Fitting a helical minibinder to a MarR family regulator

How do you grip a surface where greasy side chains lie between charged ones? This site, on a MarR family DNA-binding transcriptional regulator from Jannaschia, is mostly helical and mixes leucines, valines, alanines and phenylalanines with arginines and aspartates. A binder has to cover the nonpolar parts while accommodating the charges beside them.

Target sequence: MAKPSSPKALADLIDRLAPALRRTQGSGADRGPRVALMAELSDNGPATMRDLASHLHVSPQAVTGLVDQLEAEGLLARERHPTDRRKTVIRLNDHARENVKAARAARTDGLSSLFADIPKEDRAAFARVARTLLDRLS

Starting binder, 85 residues: GEEEEEFEAAYKRAKARLKILLRIARRLEERAKRRRRNDDRNNDGSREESREDLFEKIIRKMLNIIIEFLDEFFYFYFMRQMRRR

Predicted complex (target, then binder):
């Protein structure tokens, strides 16, 4: 509340809006679903296919396709579930996990820098509109 | 290198689009305030809700444009870092 329209606050706000907007609008960009999957695994750790489909609001078939592509690129692996050996969990390798964190930080810093050139009044107007939208989409 | 040029180009595109979208958002907020002041007292709450819905719709489109650029930015940065390690 003390800095509701600072460049960093606005960057964080847009970052929170992105998954909600993807759910309601459907992106045409191929990179969006891959980014969302990697971010989910980085944030919440290994997950089953069912958990990923549920959390990302996509079909199980879409999750399988994304996992196959990312596994072929060496970014994640299928592993046995630690307490149910019949279940498979999906896990980012450690190198990929660190680079997801770095890419998210760089995106936030870059976006914050873009807002630094924007007059305070314009940032405040945008913050009010964006927070209202975030509240409605939560 | 080539990766740094792509990064800078994506950043410039995101900056230009952000400035345009912020200007549009301000103009729409000003229009919404002016329409509320025009005291059309037909008890037209549906007109006010309709203006709020249009405003929200435009803001969603603006944010989606920014988010698509951020996903592209994330992806290029991530792939660049994966290759360096």
């Amino acid at each position: 509340m003390a800095k509701p329209s600072s460049p960093k606050a606005l960057a964080d706000l847009i970052d929170r809006l992105a998954p909600a907007l993807r759910r309601t609008q459907g992106s045409g960009a191929d990179r969006g679903p891959r980014v969302a999957l990697m971010a989910e695994l980085s944030d919440n750790g290994p997950a089953t296919m069912r958990d990923l489909a549920s959390h990302l609001h996509v079909s199980p078939q879409a999750v399988t396709g994304l996992v196959d592509q990312l596994e072929a690129e060496g970014l994640l692996a299928r592993e046995r579930h630690p307490t149910d050996r019949r279940k498979t969990v999906i896990r980012l390798n450690d190198h990929a996990r660190e680079n997801v964190k770095a890419a998210r930080a760089a995106r936030t810093d870059g976006l914050s820098s873009l807002f630094a050139d924007i007059p305070k009044e314009d940032r405040a107007a945008f913050a009010r509109v964006a927070r209202t939208l975030l509240d409605r989409l939560s | 290198g080539e990766e740094e040029e792509e990064f800078e180009a994506a950043y410039k595109r995101a900056k230009a689009r952000l400035k345009i979208l912020l200007r549009i958002a301000r103009r729409l907020e000003e229009r919404a305030k002016r329409r509320r002041r025009n005291d059309d007292r037909n008890n037209d709450g549906s007109r006010e809700e309709s203006r709020e819905d249009l405003f929200e719709k435009i803001i969603r489109k603006m944010l989606n444009i920014i988010i698509e650029f951020l996903d592209e930015f994330f992806y290029f940065y991530f792939m660049r870092q994966m290759r360096r390690r």

All structures and outcomes here come from computation, not from measurement. Every mutation is in the binder, and each variant is made from, and compared with, the best design so far.

Q: Would Y11R, Y77N and R80I together be expected to raise or lower binding?

A: Neither; it would likely stay about level. In the binder's first helix, Tyr11 rests on target Leu114, which Arg11 only grazes. In the second helix, Asn77 keeps target Ala103 but loses Ala106, and position 80 has no steady contact either way. These small losses seem tolerable, and the starting design stays.

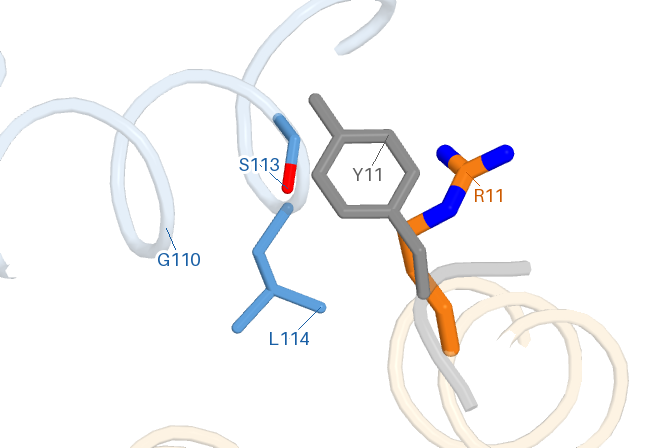
Y11R beside target Gly110, Ser113 and Leu114, with the old side chain gray, the new one orange and target residues blue. In every panel, a dashed line is a polar contact in that particular model; the text follows the consensus of the predictions, so the two can differ.

Q: Do L28I, E29D and Q81A leave predicted binding intact?

A: Yes, and they improve it. Binder Ile28 reaches target Val129, where Leu28 had no steady partner. The shorter Asp29 preserves the salt bridge to target Arg128, and Ala81 still meets target Asn99. The added nonpolar contact may outweigh a lost hydrogen bond from binder Asn64 to target Gln25, though no mutation is tested alone. All three are carried forward.

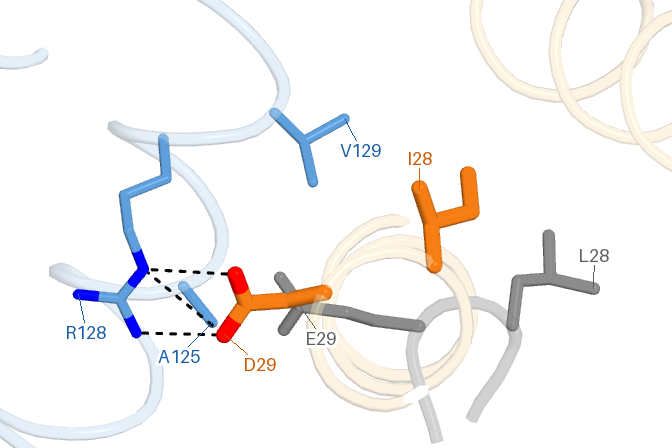
E29D and L28I near target Ala125, Arg128 and Val129.

Q: In short, what is the expected effect of I59W?

A: It is expected to diminish binding. Binder Ile59, in the second helix, only brushes target Leu133, whereas Trp59 lies against target Phe126 and Val129. Far away, binder Arg85 loses target His95. The bulky indole may shift the fit, but the contacts do not clearly explain the decline. Ile59 stays.

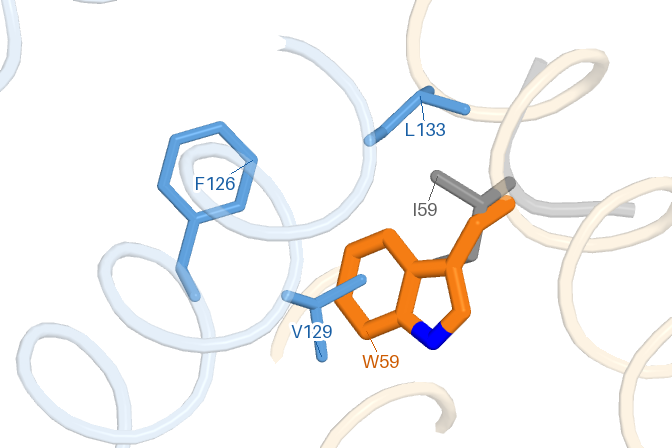
I59W with target Phe126, Val129 and Leu133.

Q: Any predicted binding benefit from M82K?

A: None. It is a severe liability. Binder Met82, near the end of the second helix, nestles among target Leu75, His95, Ala96 and Asn99. With lysine, the binder cannot be placed reliably at all. A charge is probably costly in this partly nonpolar niche, so methionine stays.

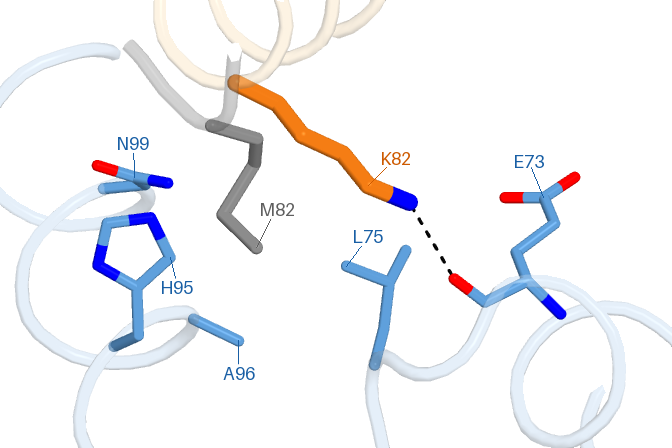
M82K near target Glu73, Leu75, His95, Ala96 and Asn99.

Q: After I59F, N64S and Y75S, does predicted binding go down?

A: No, it goes up instead. Binder Phe59 spans target Phe126, Val129, Ala130 and Leu133, a patch that isoleucine hardly reached. Position 64 remains marginal, and Ser75 only skims target Arg34, on which Tyr75 leaned. Phenylalanine may fill the patch without tryptophan's excess bulk, although the gain belongs to the set. This becomes the best design so far.

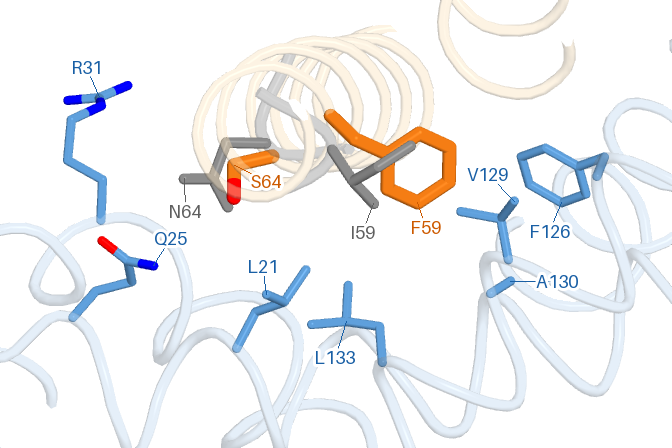
I59F and N64S with target Leu21, Gln25, Phe126, Val129, Ala130 and Leu133.

Q: Would L22Y, F59L and M82F be expected to raise or lower binding?

A: Lower it sharply, most likely. Binder Leu22 sat against target Ile118 and Phe126, Phe59 covered its nonpolar patch, and Met82 occupied the niche by target His95. The variant has no dependable bound arrangement. Two rings may crowd their sites while leucine underfills another, but the blame cannot be divided. It is dropped.

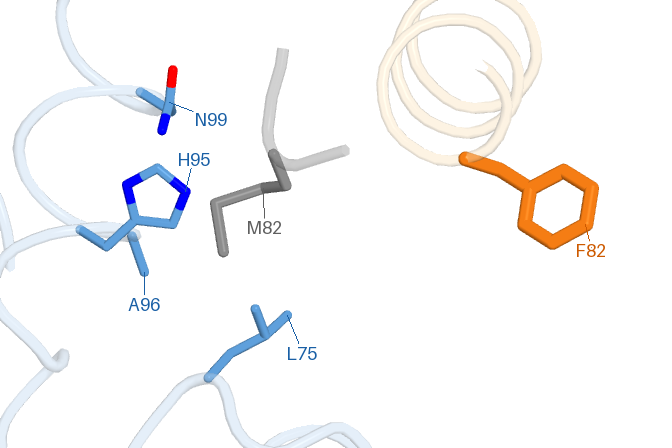
M82F, laid onto the earlier design's pose, with target Leu75, His95, Ala96 and Asn99.

Q: Does L70A leave predicted binding intact?

A: Yes, and it improves it. Binder Leu70, midway along the second helix, touches target Leu111; Ala70 touches both Leu111 and Arg107. Binder Leu63 also gains target Ile14, and binder Phe69 gains target Leu114. The smaller side chain plausibly lets the helix settle closer. Ala70 is carried forward.

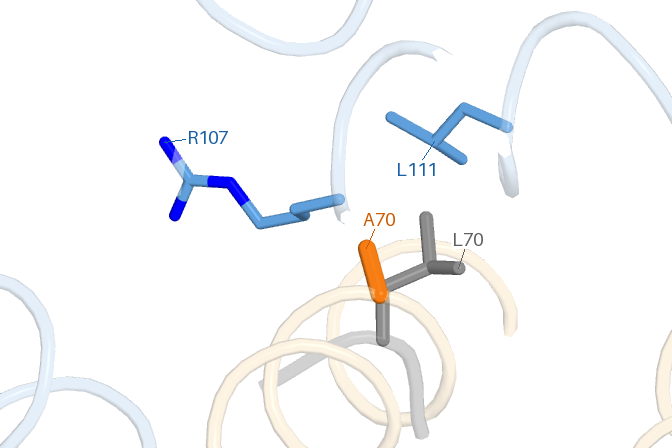
L70A beside target Arg107 and Leu111.

Q: What is the expected effect of R35Q?

A: Essentially none. Neither arginine nor glutamine at this first-helix position holds a contact with the target, which probably explains why the charge matters so little. The best design so far is unchanged.

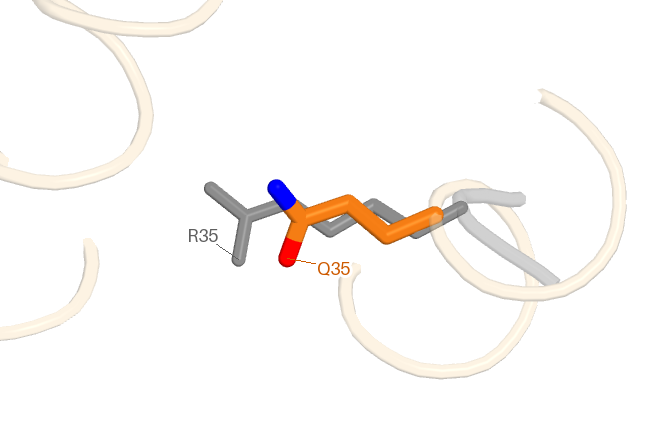
R35Q, with no target residue close enough to be drawn.

Q: Any predicted benefit from L63Y, I67Q and F73A?

A: None; they are a major liability. Binder Tyr63 trades target Leu17 for Ala18. Polar Gln67 scarcely reaches target Ile14, where Ile67 covered Ile14 and Ala18. Ala73 keeps target Arg107 but gives up the ring's contacts with Ala106 and Gly110. Poorer nonpolar coverage along the second helix is a plausible cause, and the set is discarded.

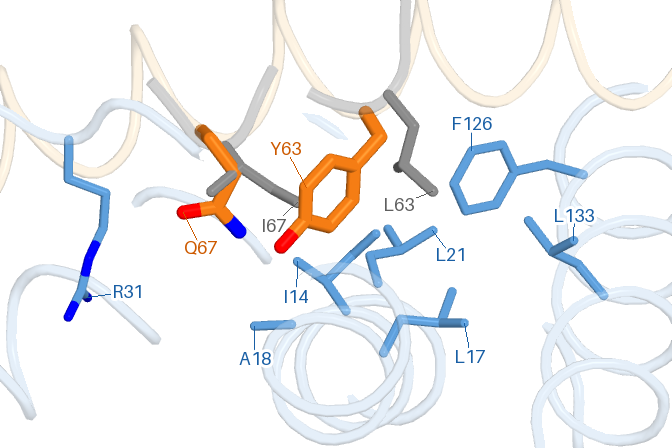
L63Y and I67Q near target Ile14, Leu17, Ala18 and Leu21.

Q: After S75L, does predicted binding go down?

A: No, it stays about level. Binder Ser75 just grazes target Val35, while leucine contacts both Val35 and Arg31, and binder Glu72 gains a salt bridge to that arginine. The extra contacts bring no evident reward, so Ser75 remains.

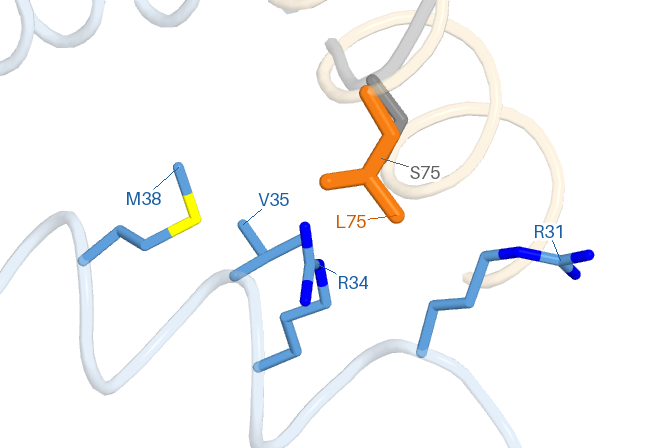
S75L with target Arg31, Arg34, Val35 and Met38.

Q: Would L63Y, Y77N and R85S be expected to raise or lower binding?

A: Lower it greatly, most likely. Binder Tyr63 retains leucine's partners, target Ile14, Leu17 and Leu21. Asn77 holds target Ala106 but loses Ala102 and Ala103, and terminal Ser85 barely reaches target His95. Y77N was tolerated in an earlier combination, so some suspicion falls on Tyr63, though this variant cannot settle it. None is kept.

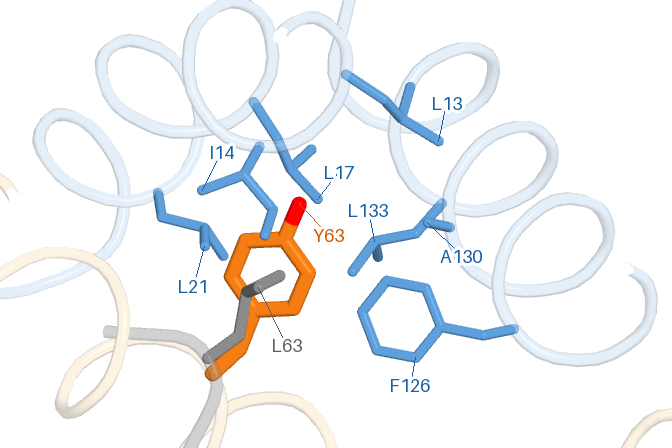
L63Y among target Ile14, Leu17, Leu21, Phe126 and Leu133.

Q: Do L21W, D71L and F78Y leave predicted binding intact?

A: No, they badly impair it, and no credible complex emerges. Binder Leu21 touched target Phe126, Asp71 paired with target Arg107, and Phe78 sat among target Met38, Leu75, Ala96 and Val100. Added bulk, a lost salt bridge or a hydroxyl in a greasy pocket could each be responsible. The variant is set aside.

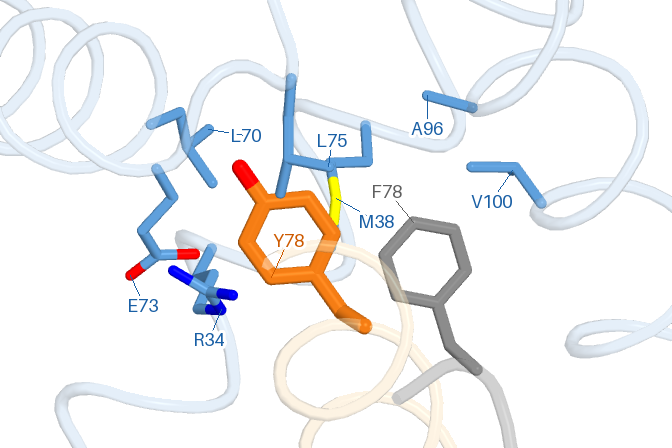
F78Y, laid onto the earlier design's pose, with target Met38, Leu75, Ala96 and Val100.

Q: What is the expected effect of D29Q, R60E and E72M?

A: They are expected to diminish binding greatly. Neutral binder Gln29 loses the salt bridge to target Arg128. Glu60 gives up the contacts that Arg60 made with target Leu21 and Leu133, and Met72 loses a faint touch on target Arg31. The first two changes seem the likelier causes, but neither is isolated. All are dropped.

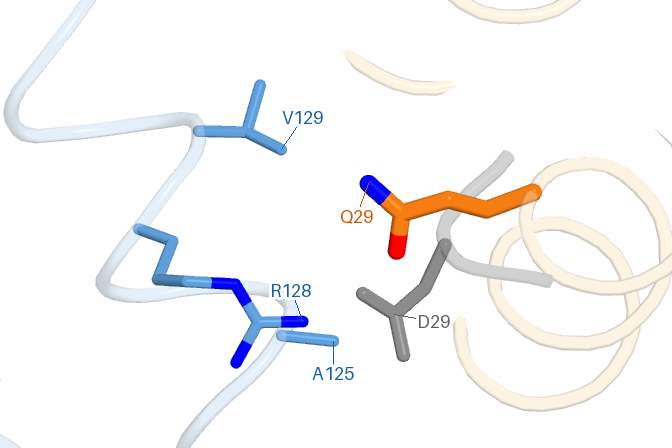
D29Q, with the old binder laid onto the new pose, near target Ala125, Arg128 and Val129.

Q: Any predicted benefit from K15E, F73Y and F74N?

A: None. They are a serious liability, leaving the binder's position uncertain. Binder Lys15 formed a salt bridge with target Asp117, which glutamate would be expected to repel. Phe73 lay over target Ala106, Arg107 and Gly110, and Phe74 filled a pocket including target Val35, Met38 and Val100, probably a poor home for asparagine. Their separate costs are unknown, and none is kept.

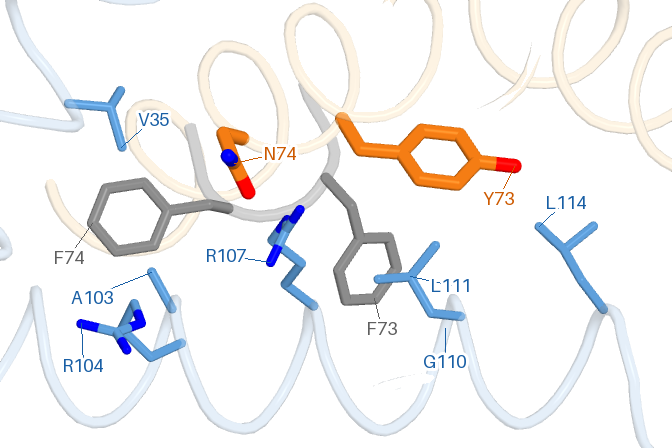
F74N and F73Y near target Val35, Ala103, Arg104, Arg107 and Gly110.

Q: After L63Y alone, does predicted binding go down?

A: Yes, steeply. Binder Tyr63 gains a hydrogen bond to the backbone of target Ala18 but leaves Leu17. In the first helix, binder Ala14 loses target Leu114, Lys15 loses its hydrogen bond to that residue's backbone, and Ala25 loses target Val129. The larger ring may disturb how the binder sits. This mutation could account for both earlier declines that included it, and Leu63 stays.

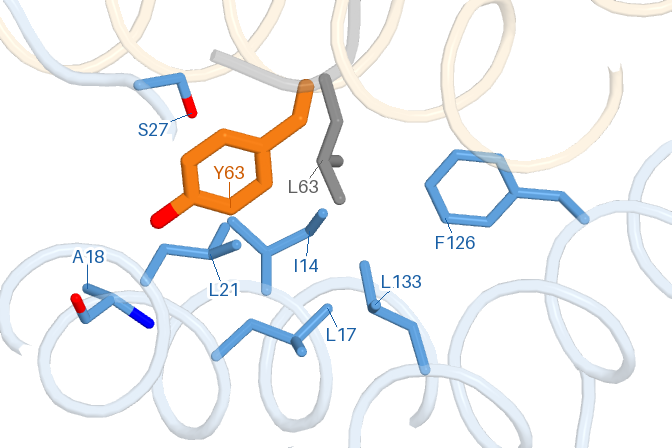
L63Y with target Ile14, Leu17, Ala18 and Leu21.

Q: Would R85S alone be expected to raise or lower binding?

A: Neither, most likely. At the binder's tail, serine touches target His95 as arginine does and adds a hydrogen bond. A loose chain end may simply contribute little. Arg85 is retained.

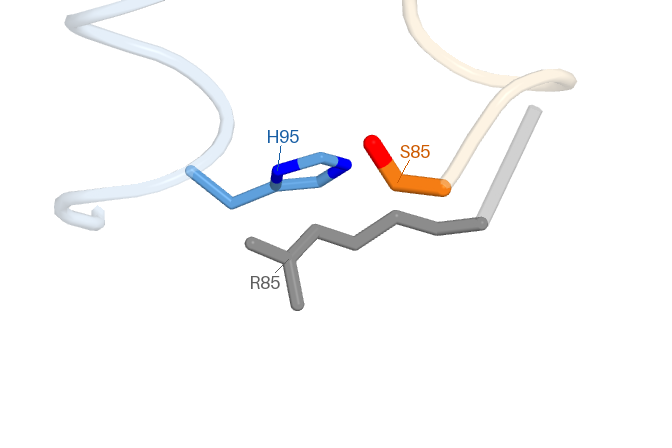
R85S beside target His95.

Q: Do A25L, F59M and A81V leave predicted binding intact?

A: No, they impair it heavily. Binder Leu25 still meets target Phe126 and Val129, Met59 keeps phenylalanine's partners and adds target Leu17, and Val81 still meets target Asn99. These local contacts do not explain the drop. Binder Ala14 and Leu18 do lose target Leu114 and Phe115, respectively, so added bulk may displace the first helix. The variant is not kept.

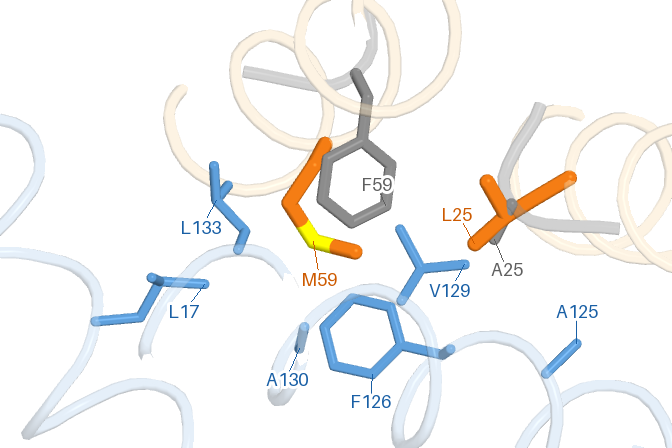
F59M and A25L with target Leu17, Phe126, Val129, Ala130 and Leu133.

Q: What is the expected effect of L21H, F59I and S64A?

A: A large loss of binding. Binder His21 lets go of target Phe126, Ile59 retains only Val129 from the phenylalanine's patch, and Ala64 loses faint contacts with target Leu21 and Gln25. Thinner coverage around target Phe126 is a reasonable explanation, though the mutations act together. The set is dropped.

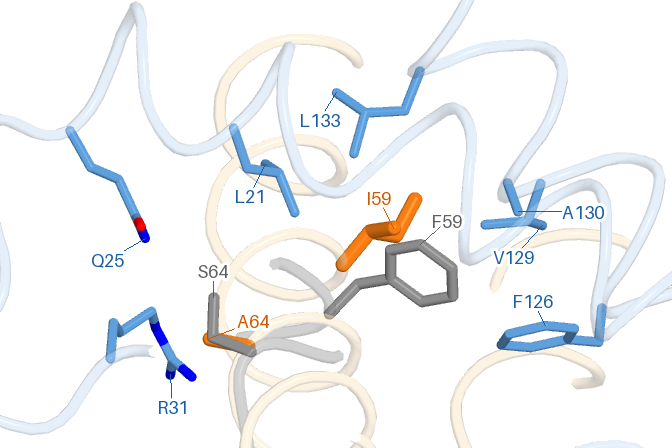
F59I and S64A with target Leu21, Gln25, Phe126, Val129, Ala130 and Leu133.

The best design overall carries L28I, E29D, I59F, N64S, L70A, Y75S and Q81A. It has a confidently modelled interface and is predicted to bind far better than the start.

Final sequence: GEEEEEFEAAYKRAKARLKILLRIARRIDERAKRRRRNDDRNNDGSREESREDLFEKIFRKMLSIIIEFADEFFSFYFMRAMRRR

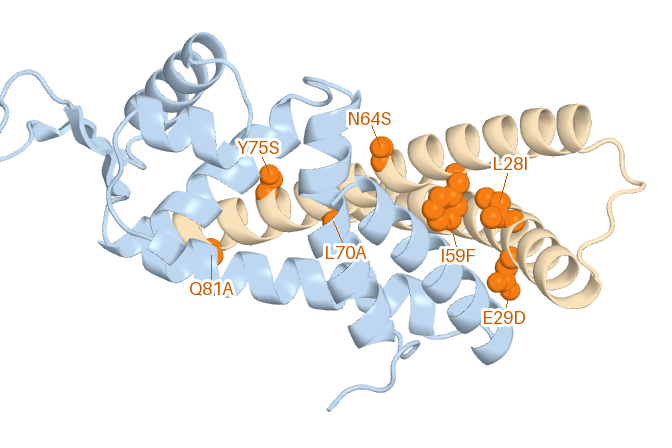
The whole final complex, with the target pale blue, the binder pale orange and side chains that differ from the start as orange spheres.

The predictions favor nonpolar side chains sized to their sites. The clearest evidence, from single mutations, supports leucine rather than tyrosine at binder position 63, alanine rather than leucine at 70, and methionine rather than lysine at 82. Tryptophan is disfavored at 59, where phenylalanine covers the patch around target Phe126 and Val129.

With less certainty, since the evidence comes from combined mutations, they favor keeping binder Leu21, Leu22, a small Ala25 and Ile28 around that same patch, Ile67 against target Ile14, and the rings of Phe73, Phe74 and Phe78 along the second helix. Charges are best kept complementary: binder Lys15 with target Asp117, binder Asp29 with target Arg128, and binder Asp71 with target Arg107. Binder positions 35, 75 and 85 tolerate the changes tried. What the predictions discourage is excess bulk in close-fitting sites, polar groups in nonpolar niches, and the assumption that an extra contact means a better binder.